Nanobody variants against Stage V sporulation protein S

The target is Stage V sporulation protein S from Clostridia.

Target sequence: MLLKVSSKTEPKKLAGAILGAMRENGGSVELQAIGAGAVNQAVKAVAVAHRIMDEDDGRKIKVIPGFADVELRDRQVTAVKFTVFAS

Starting nanobody, numbered sequentially rather than by an antibody scheme: DVQLVESGGGLVQPGGSLRLSCAASGFTSSINKMSWFRQAPGKEREFIGAIFVKLGQAYYAVSEKGRFTISRDNSKNTLYLQMNSLRPEDTAVYYCAARLKSKSYSSSDSYDYWGQGTLVTVSS

Predicted starting complex, target first:
């Protein structure tokens, strides 16, 4: 499952989406962020989700960063992709 | 022991709104997470969403498209489900559930206490 992140994304709302997606998708979710502002909000959301999961049952959230090429308004741009999972 | 009592169900027209309540009583200080589930006739029980009591963080089933909001009043030990833009497909019995922090679990969907349910009917 892929969640698109923007610089306007509210970290607490995205954290809720991360927790919900991980419940249903074998414990993982992918975040896509284009630009520094979106990357900032994605990392903050992961930090919020981690605090919740750690408090709940002590599991740690891990992140694998990567790149993806996406089409935006008829051009190719590079996004940062985060694979978020718990262990 | 913890007791959970849902209320606020009833008949509502499509497009309408309802707010469900779940009052918790007993040893409520040990509750870690509370949730809403529903079960439509002939269907399996379906997760709607949950809220972590300490930090107030809610999360929802992926299929929920932002029509439902979970909140909690800590002073009243009451969980709420605000349902907007209701559709006939939302007709179901709605259940409240609670999980204790000190309980060891193999699954995040393992809940220690369940309410009796409140019926919501969405019909013209």
């Amino acid at each position: 499952m892929l969640l698109k992140v923007s610089s306007k994304t509210e970290p607490k709302k995205l954290a809720g989406a991360i927790l919900g997606a991980m419940r249903e998708n074998g414990g993982s979710v992918e975040l896509q962020a284009i630009g520094a502002g979106a990357v900032n909000q994605a990392v903050k959301a992961v930090a919020v989700a981690h605090r919740i999961m750690d408090e709940d049952d002590g599991r740690k959230i891990k992140v694998i960063p990567g790149f993806a090429d996406v089409e935006l308004r008829d051009r190719q741009v590079t996004a940062v992709k985060f694979t978020v999972f718990a262990s | 022991d913890v007791q959970l009592v849902e209320s606020g169900g009833g008949l509502v027209q499509p497009g309408g709104s309802l707010r469900l309540s779940c009052a918790a009583s007993g040893f409520t200080s040990s509750i870690n997470k509370m949730s809403w589930f529903r079960q439509a006739p002939g269907k399996e029980r379906e997760f709607i969403g949950a809220i972590f009591v300490k930090l107030g963080q809610a999360y929802y089933a992926v299929s929920e498209k932002g029509r439902f909001t979970i909140s909690r009043d800590n002073s009243k030990n009451t969980l709420y489900l605000q349902m907007n833009s209701l559709r006939p497909e939302d007709t179901a019995v709605y259940y409240c559930a609670a999980r204790l922090k000190s309980k060891s679990y193999s699954s995040s969907d393992s809940y220690d206490y369940w309410g009796q349910g409140t019926l919501v009917t969405v019909s013209s």

All structures and binding changes here are computed predictions, not measurements.

1. What happens when the binder takes L55E and Y59W in CDR2, plus K101H in CDR3? Prediction: The calculation strongly disfavors this variant. In the starting binder, Leu55 rests against target Arg51 and Ile52, Tyr59 covers target Gly16, Leu19 and Gly20, and Lys101 pairs with target Glu55. The variant has no reliable pose, so its contacts cannot explain the loss.

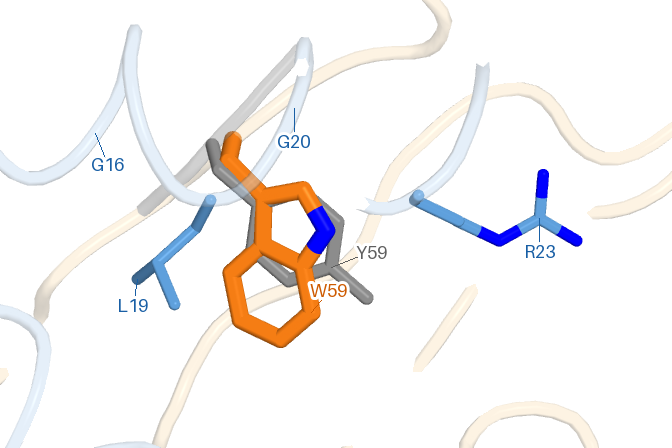
Y59W beside target Gly16, Leu19, Gly20 and Arg23, with the old side chain gray, the new one orange and target residues blue. Each close-up shows one of several predicted models, with close polar atoms joined by dashes; the discussion ignores those that don't recur across predictions.

2. How do two CDR2 arginines, K54R and Y59R, fare? Prediction: The variant is predicted to bind much more weakly. Binder Lys54 forms a salt bridge with target Glu55, and arginine preserves that charge. Y59R, however, replaces a ring lying on an uncharged patch of target helix. Charge may suit that patch poorly, though the new contacts are uncertain.

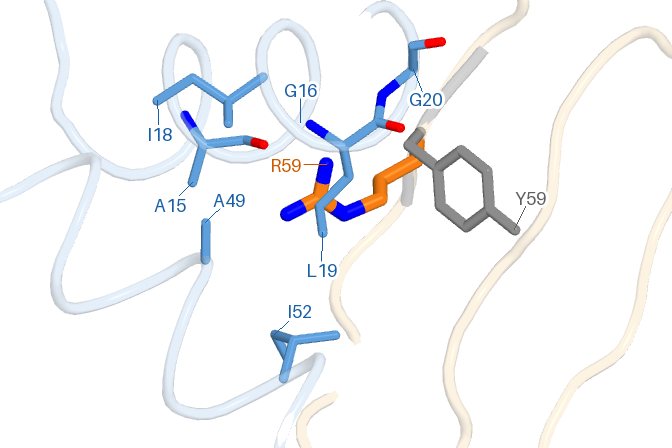
Y59R overlaid on the earlier design's pose, near target Gly16, Leu19 and Gly20.

3. What comes of Q57Y and Y59V in CDR2 with D109E in CDR3? Prediction: Predicted binding is reduced, leaving the start as the running best. The edits replace binder Gln57, which hydrogen-bonds to the backbone of target Lys12, remove the Tyr59 ring, and lengthen the acid paired with target Arg23. No dependable structure shows which matters.

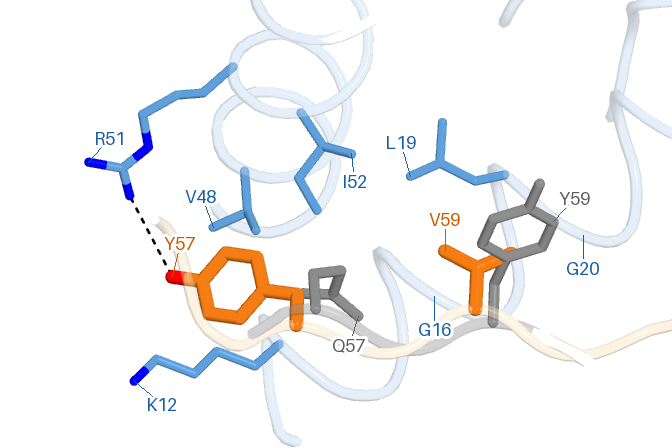
Q57Y and Y59V near target Lys12, Gly16, Leu19 and Ile52.

4. What do F52Y and A58T in CDR2 do? Prediction: They are predicted to boost binding, and both carry forward. Binder Tyr52 keeps phenylalanine's packing against target Ile52 and Asp56 and adds a hydrogen bond to Asp56. Thr58, like alanine, only grazes target Gly16. The tyrosine hydroxyl is a plausible explanation, although neither edit is tested alone.

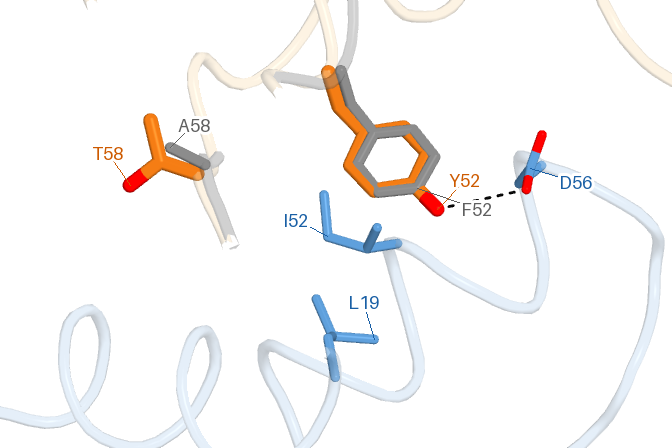
F52Y and A58T with target Leu19, Ile52 and Asp56.

5. How does the binder respond to K54Y in CDR2 and K101N in CDR3? Prediction: It is predicted to bind worse. Binder Lys54 sits near the like charge of target Arg51 but pairs with target Glu55, which Tyr54 merely brushes. Asn101 gives up an already faint contact. Losing the salt bridge may outweigh any relief from repulsion.

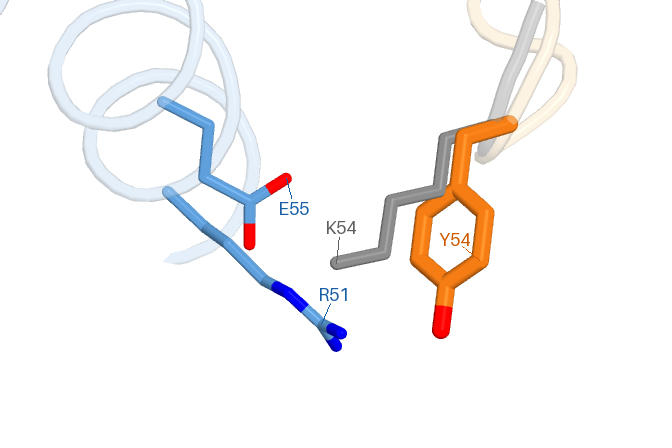
K54Y beside target Arg51 and Glu55.

6. What about N32H in CDR1 with Q57V in CDR2? Prediction: The calculation favors this pair, which joins the running best. Binder His32 trades a hydrogen bond to target Asp56 for packing against Glu55 and Asp56. Val57 gives up glutamine's hydrogen bond and nestles against target Lys12 and Ile52. Elsewhere, binder Lys33 gains a salt bridge to target Asp56, Tyr52 reaches target Leu19, and the Leu55 backbone bonds to target Lys12, suggesting a closer overall fit.

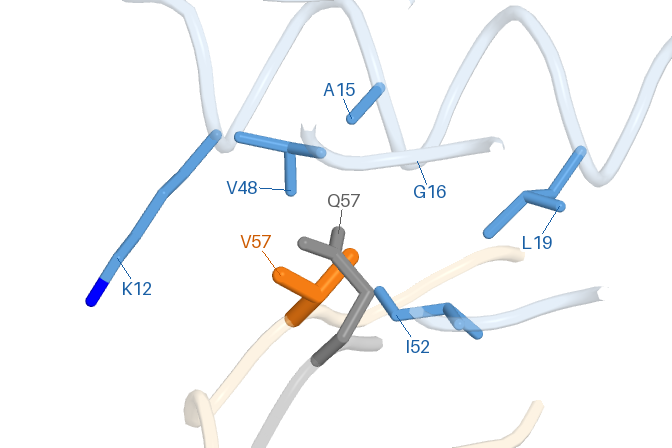
Q57V among target Lys12, Ala15, Leu19, Val48 and Ile52.

7. Where do K33Y in CDR1 and D109E in CDR3 lead? Prediction: Predicted binding is sharply reduced. Both original residues form salt bridges, binder Lys33 with target Asp56 and binder Asp109 with target Arg23. Removing one charge and shifting the other could disturb both pairs, but the variant cannot be placed with confidence.

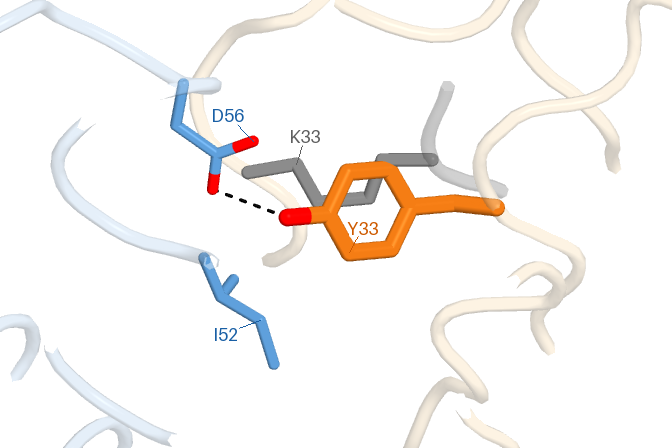
K33Y near target Ile52 and Asp56.

8. What is the effect of V57E in CDR2 with S102T in CDR3? Prediction: The pair is predicted to diminish binding greatly. Binder Ser102 only skims the target, whereas Val57 packs against target Lys12 and Ile52. Burying an acid there may be costly despite the nearby lysine, though no trustworthy pose confirms this.

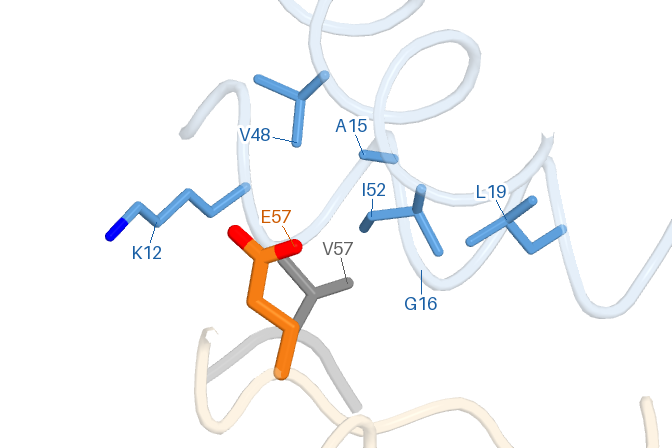
V57E among target Lys12, Leu19, Val48 and Ile52.

9. How do K33E, K54S and K103G, one in each CDR, compare? Prediction: The variant is predicted to bind far worse. Binder Glu33 pairs with target Arg23, where lysine paired with Asp56. Ser54 hydrogen-bonds to target Glu55, and Gly103 makes no lasting contact. Meanwhile, binder Tyr52 loses target Asp56, and target Arg23 leaves binder Phe47 and lies near the like-charged binder Arg99. The new salt bridge seems to come at its neighbors' expense.

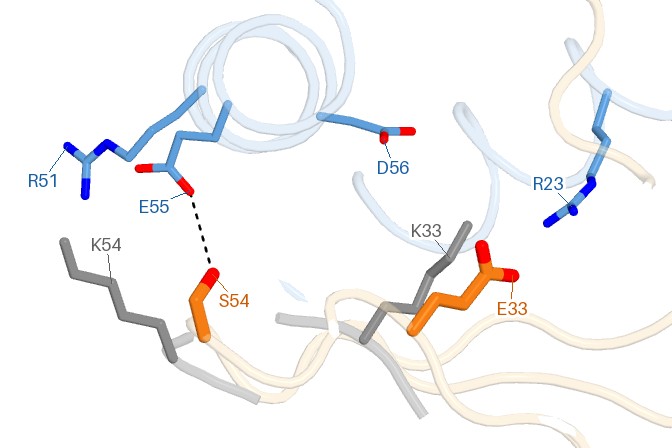
K54S and K33E with target Arg23, Arg51, Glu55 and Asp56.

10. What follows from L55F in CDR2 with R99N and D109K in CDR3? Prediction: The combination is heavily disfavored by the calculation. Binder Phe55 still packs against the target but lacks leucine's backbone bond to target Lys12. The CDR3 edits erase salt bridges to target Asp56 and Arg23, and binder Lys33 loses its own. Lost charge pairing probably contributes.

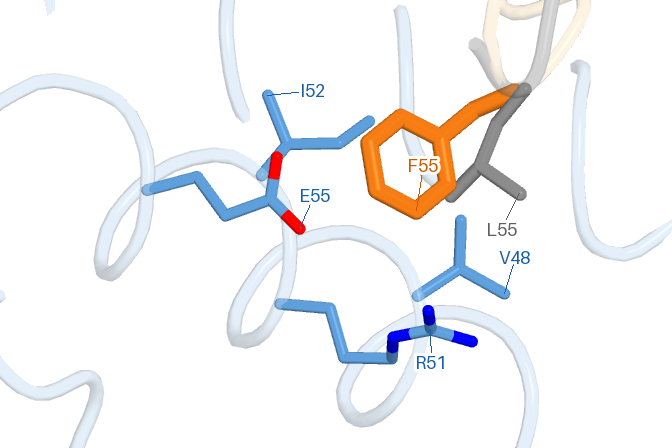
L55F beside target Val48, Arg51, Ile52 and Glu55.

11. What if CDR2 takes L55S and V57I? Prediction: The variant is predicted to bind more weakly. Binder Ile57 keeps valine's partners, but little Ser55 hardly reaches target Lys12 and Ile52, giving up leucine's packing and backbone bond. Binder Tyr52 also loses target Leu19, so the loop may sit more loosely.

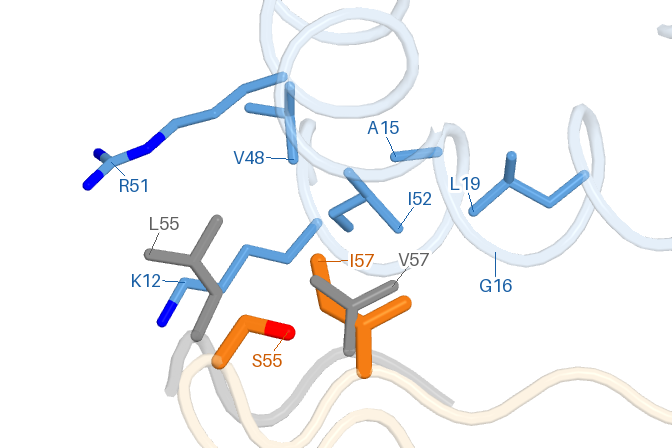
V57I and L55S near target Lys12, Leu19, Arg51 and Ile52.

12. How does moving a CDR2 ring, through Y52T and V57Y, turn out? Prediction: Predicted binding is greatly reduced. Binder Tyr57 adds contact with target Val48, but Thr52 loses target Leu19 and Asp56 and scarcely meets Ile52. Binder Leu55 also lets go of target Lys12 and Ile52. A ring at 57 apparently cannot substitute for one at 52.

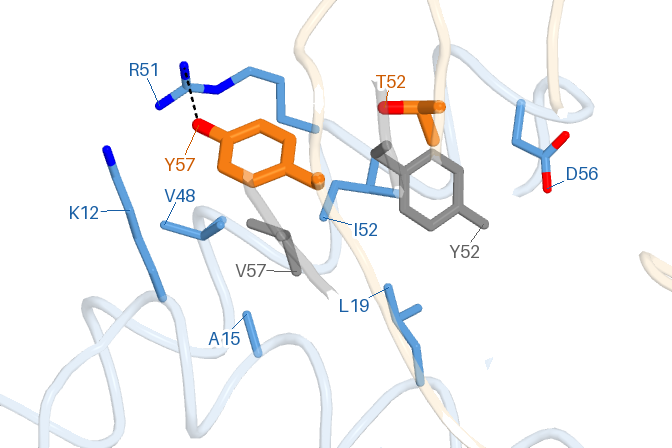
V57Y and Y52T with target Lys12, Leu19, Val48, Ile52 and Asp56.

13. What results from V57P in CDR2 and Y105H in CDR3? Prediction: The calculation disfavors them by a wide margin. Binder Pro57 retains valine's partners, and His105 loses only glancing contacts. Yet binder Lys33 and Tyr52 both lose their bonds to target Asp56, perhaps because proline's constrained backbone shifts the loop.

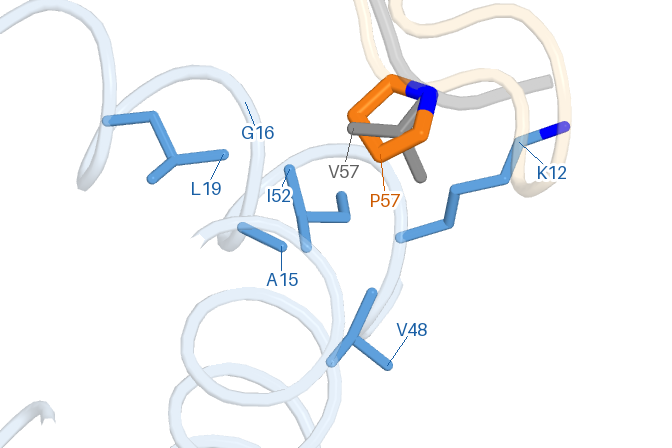
V57P among target Lys12, Ala15, Val48 and Ile52.

14. What do H32N in CDR1, L55Q in CDR2 and K101F in CDR3 bring? Prediction: The variant is predicted to bind more tightly and becomes the running best. Binder Asn32 restores the hydrogen bond to target Asp56. Gln55 keeps the backbone bond to target Lys12 and the packing on Ile52, while exchanging contact with target Arg51 for a hydrogen bond to Glu55. Binder Phe101 only brushes that glutamate, and Asp109 gains packing against target Arg23. Amides may suit this acidic stretch of helix, but the three edits share the credit.

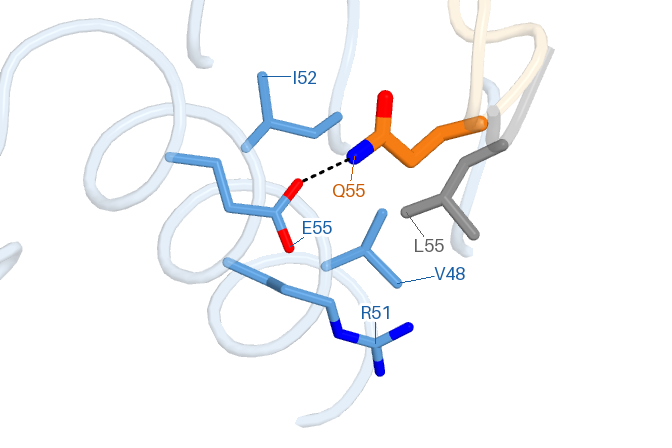
L55Q beside target Val48, Arg51, Ile52 and Glu55.

15. How do two tyrosines, K33Y in CDR1 and S108Y in CDR3, perform? Prediction: They are predicted to diminish binding substantially. Binder Tyr108 bonds to target Arg23 and Arg59, where serine made only light contacts, and position 33 is marginal before and after. However, binder Tyr52 and Arg99 lose hydrogen bonds to target Asp56, which may matter more than the additions.

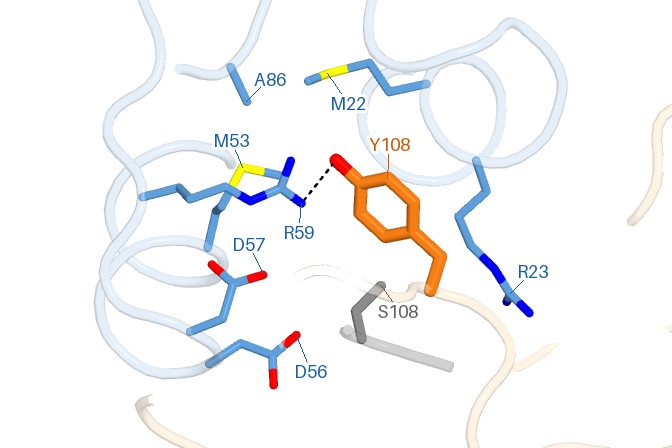
S108Y near target Arg23, Asp56, Asp57 and Arg59.

16. What happens with T58E in CDR2 and R99G and D109G in CDR3? Prediction: The variant is predicted to bind much worse. Binder position 58 remains peripheral, while the glycines remove the salt bridges to target Asp56 and Arg23 and may loosen CDR3. New packing by binder Tyr59 and Ser108 evidently does not compensate.

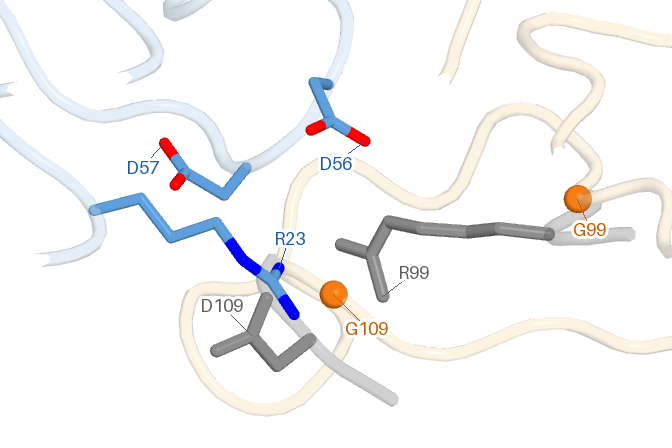
R99G and D109G with target Arg23, Asp56 and Asp57.

17. What about larger CDR2 side chains, Y52W and T58R? Prediction: Predicted binding is steeply reduced. Binder Trp52 still lies against target Ile52 and Asp56 but lacks tyrosine's hydrogen bond and its contact with target Leu19. Arg58 only grazes target Gly16. Ring shape and the hydroxyl may count for more than bulk, although the added charge could also contribute.

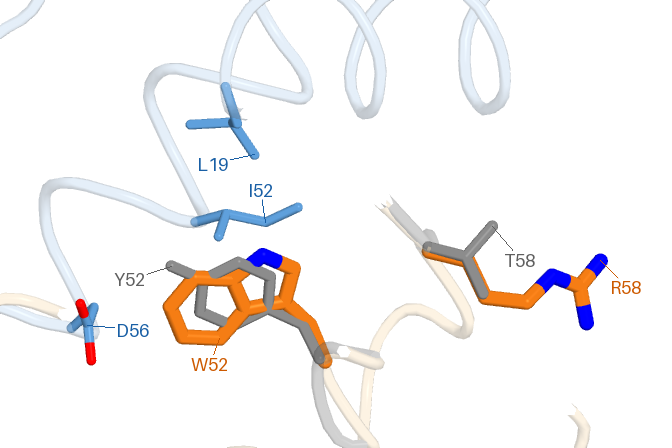
Y52W and T58R with target Leu19, Ile52 and Asp56.

18. How does Y52V in CDR2 fare alongside R99H and Y105D in CDR3? Prediction: The variant is disfavored by the calculation. Binder Val52 retains only target Ile52, His99 offers target Asp56 a hydrogen bond without a salt bridge, and Asp105 has no stable partner. A weaker hold on target Asp56 is again a plausible cause.

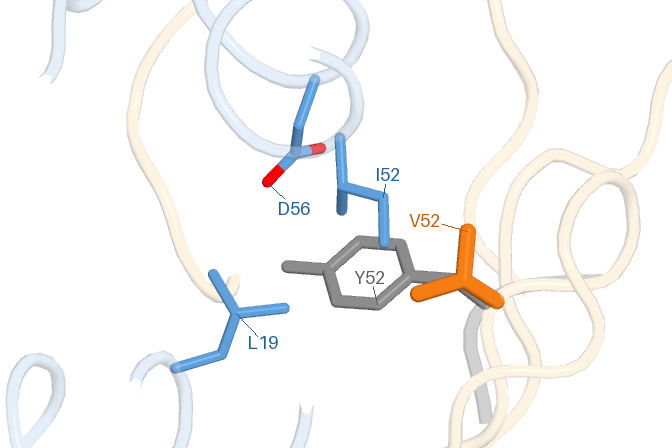
Y52V beside target Leu19, Ile52 and Asp56.

The overall best is variant 14, which is predicted to bind far better than the start. It carries F52Y, L55Q, Q57V, A58T and K101F, and its interface is modelled with confidence.

Final sequence: DVQLVESGGGLVQPGGSLRLSCAASGFTSSINKMSWFRQAPGKEREFIGAIYVKQGVTYYAVSEKGRFTISRDNSKNTLYLQMNSLRPEDTAVYYCAARLFSKSYSSSDSYDYWGQGTLVTVSS

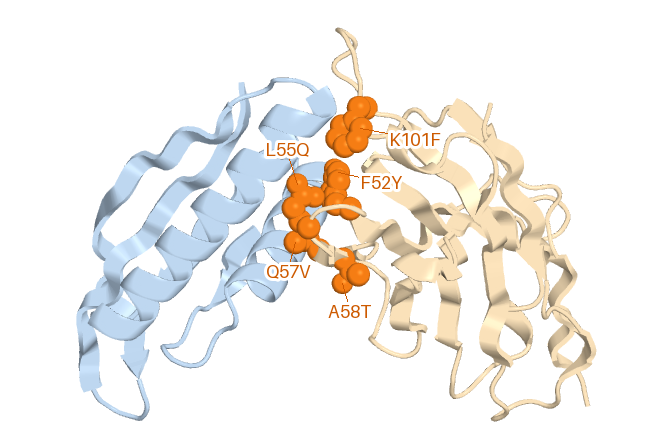
The final complex, with the target pale blue, the binder pale orange and side chains that differ from the start as orange spheres.

Against this target, the predictions favor a CDR2 that packs closely on the helices around target Leu19 and Ile52. That means tyrosine at binder position 52, which also bonds to target Asp56, glutamine at 55, compact valine at 57, and tyrosine at 59 over target Gly16 and Gly20. Polar partners surround this patch: binder Asn32 and Arg99 meet target Asp56, Lys54 meets target Glu55, and Asp109 meets target Arg23. In the binder framework, the unvaried Phe47 rests on target Arg23, and Val62 on target Met1 and Glu24.

The predictions disfavor variants that replace either CDR2 tyrosine, put an acid, proline or aromatic ring at 57, replace binder Lys33, or strip the charges at 54, 99 and 109. Because every variant combines edits, these preferences are inferences. The recurring lesson is to avoid gaining new contacts at the cost of the network around target Asp56.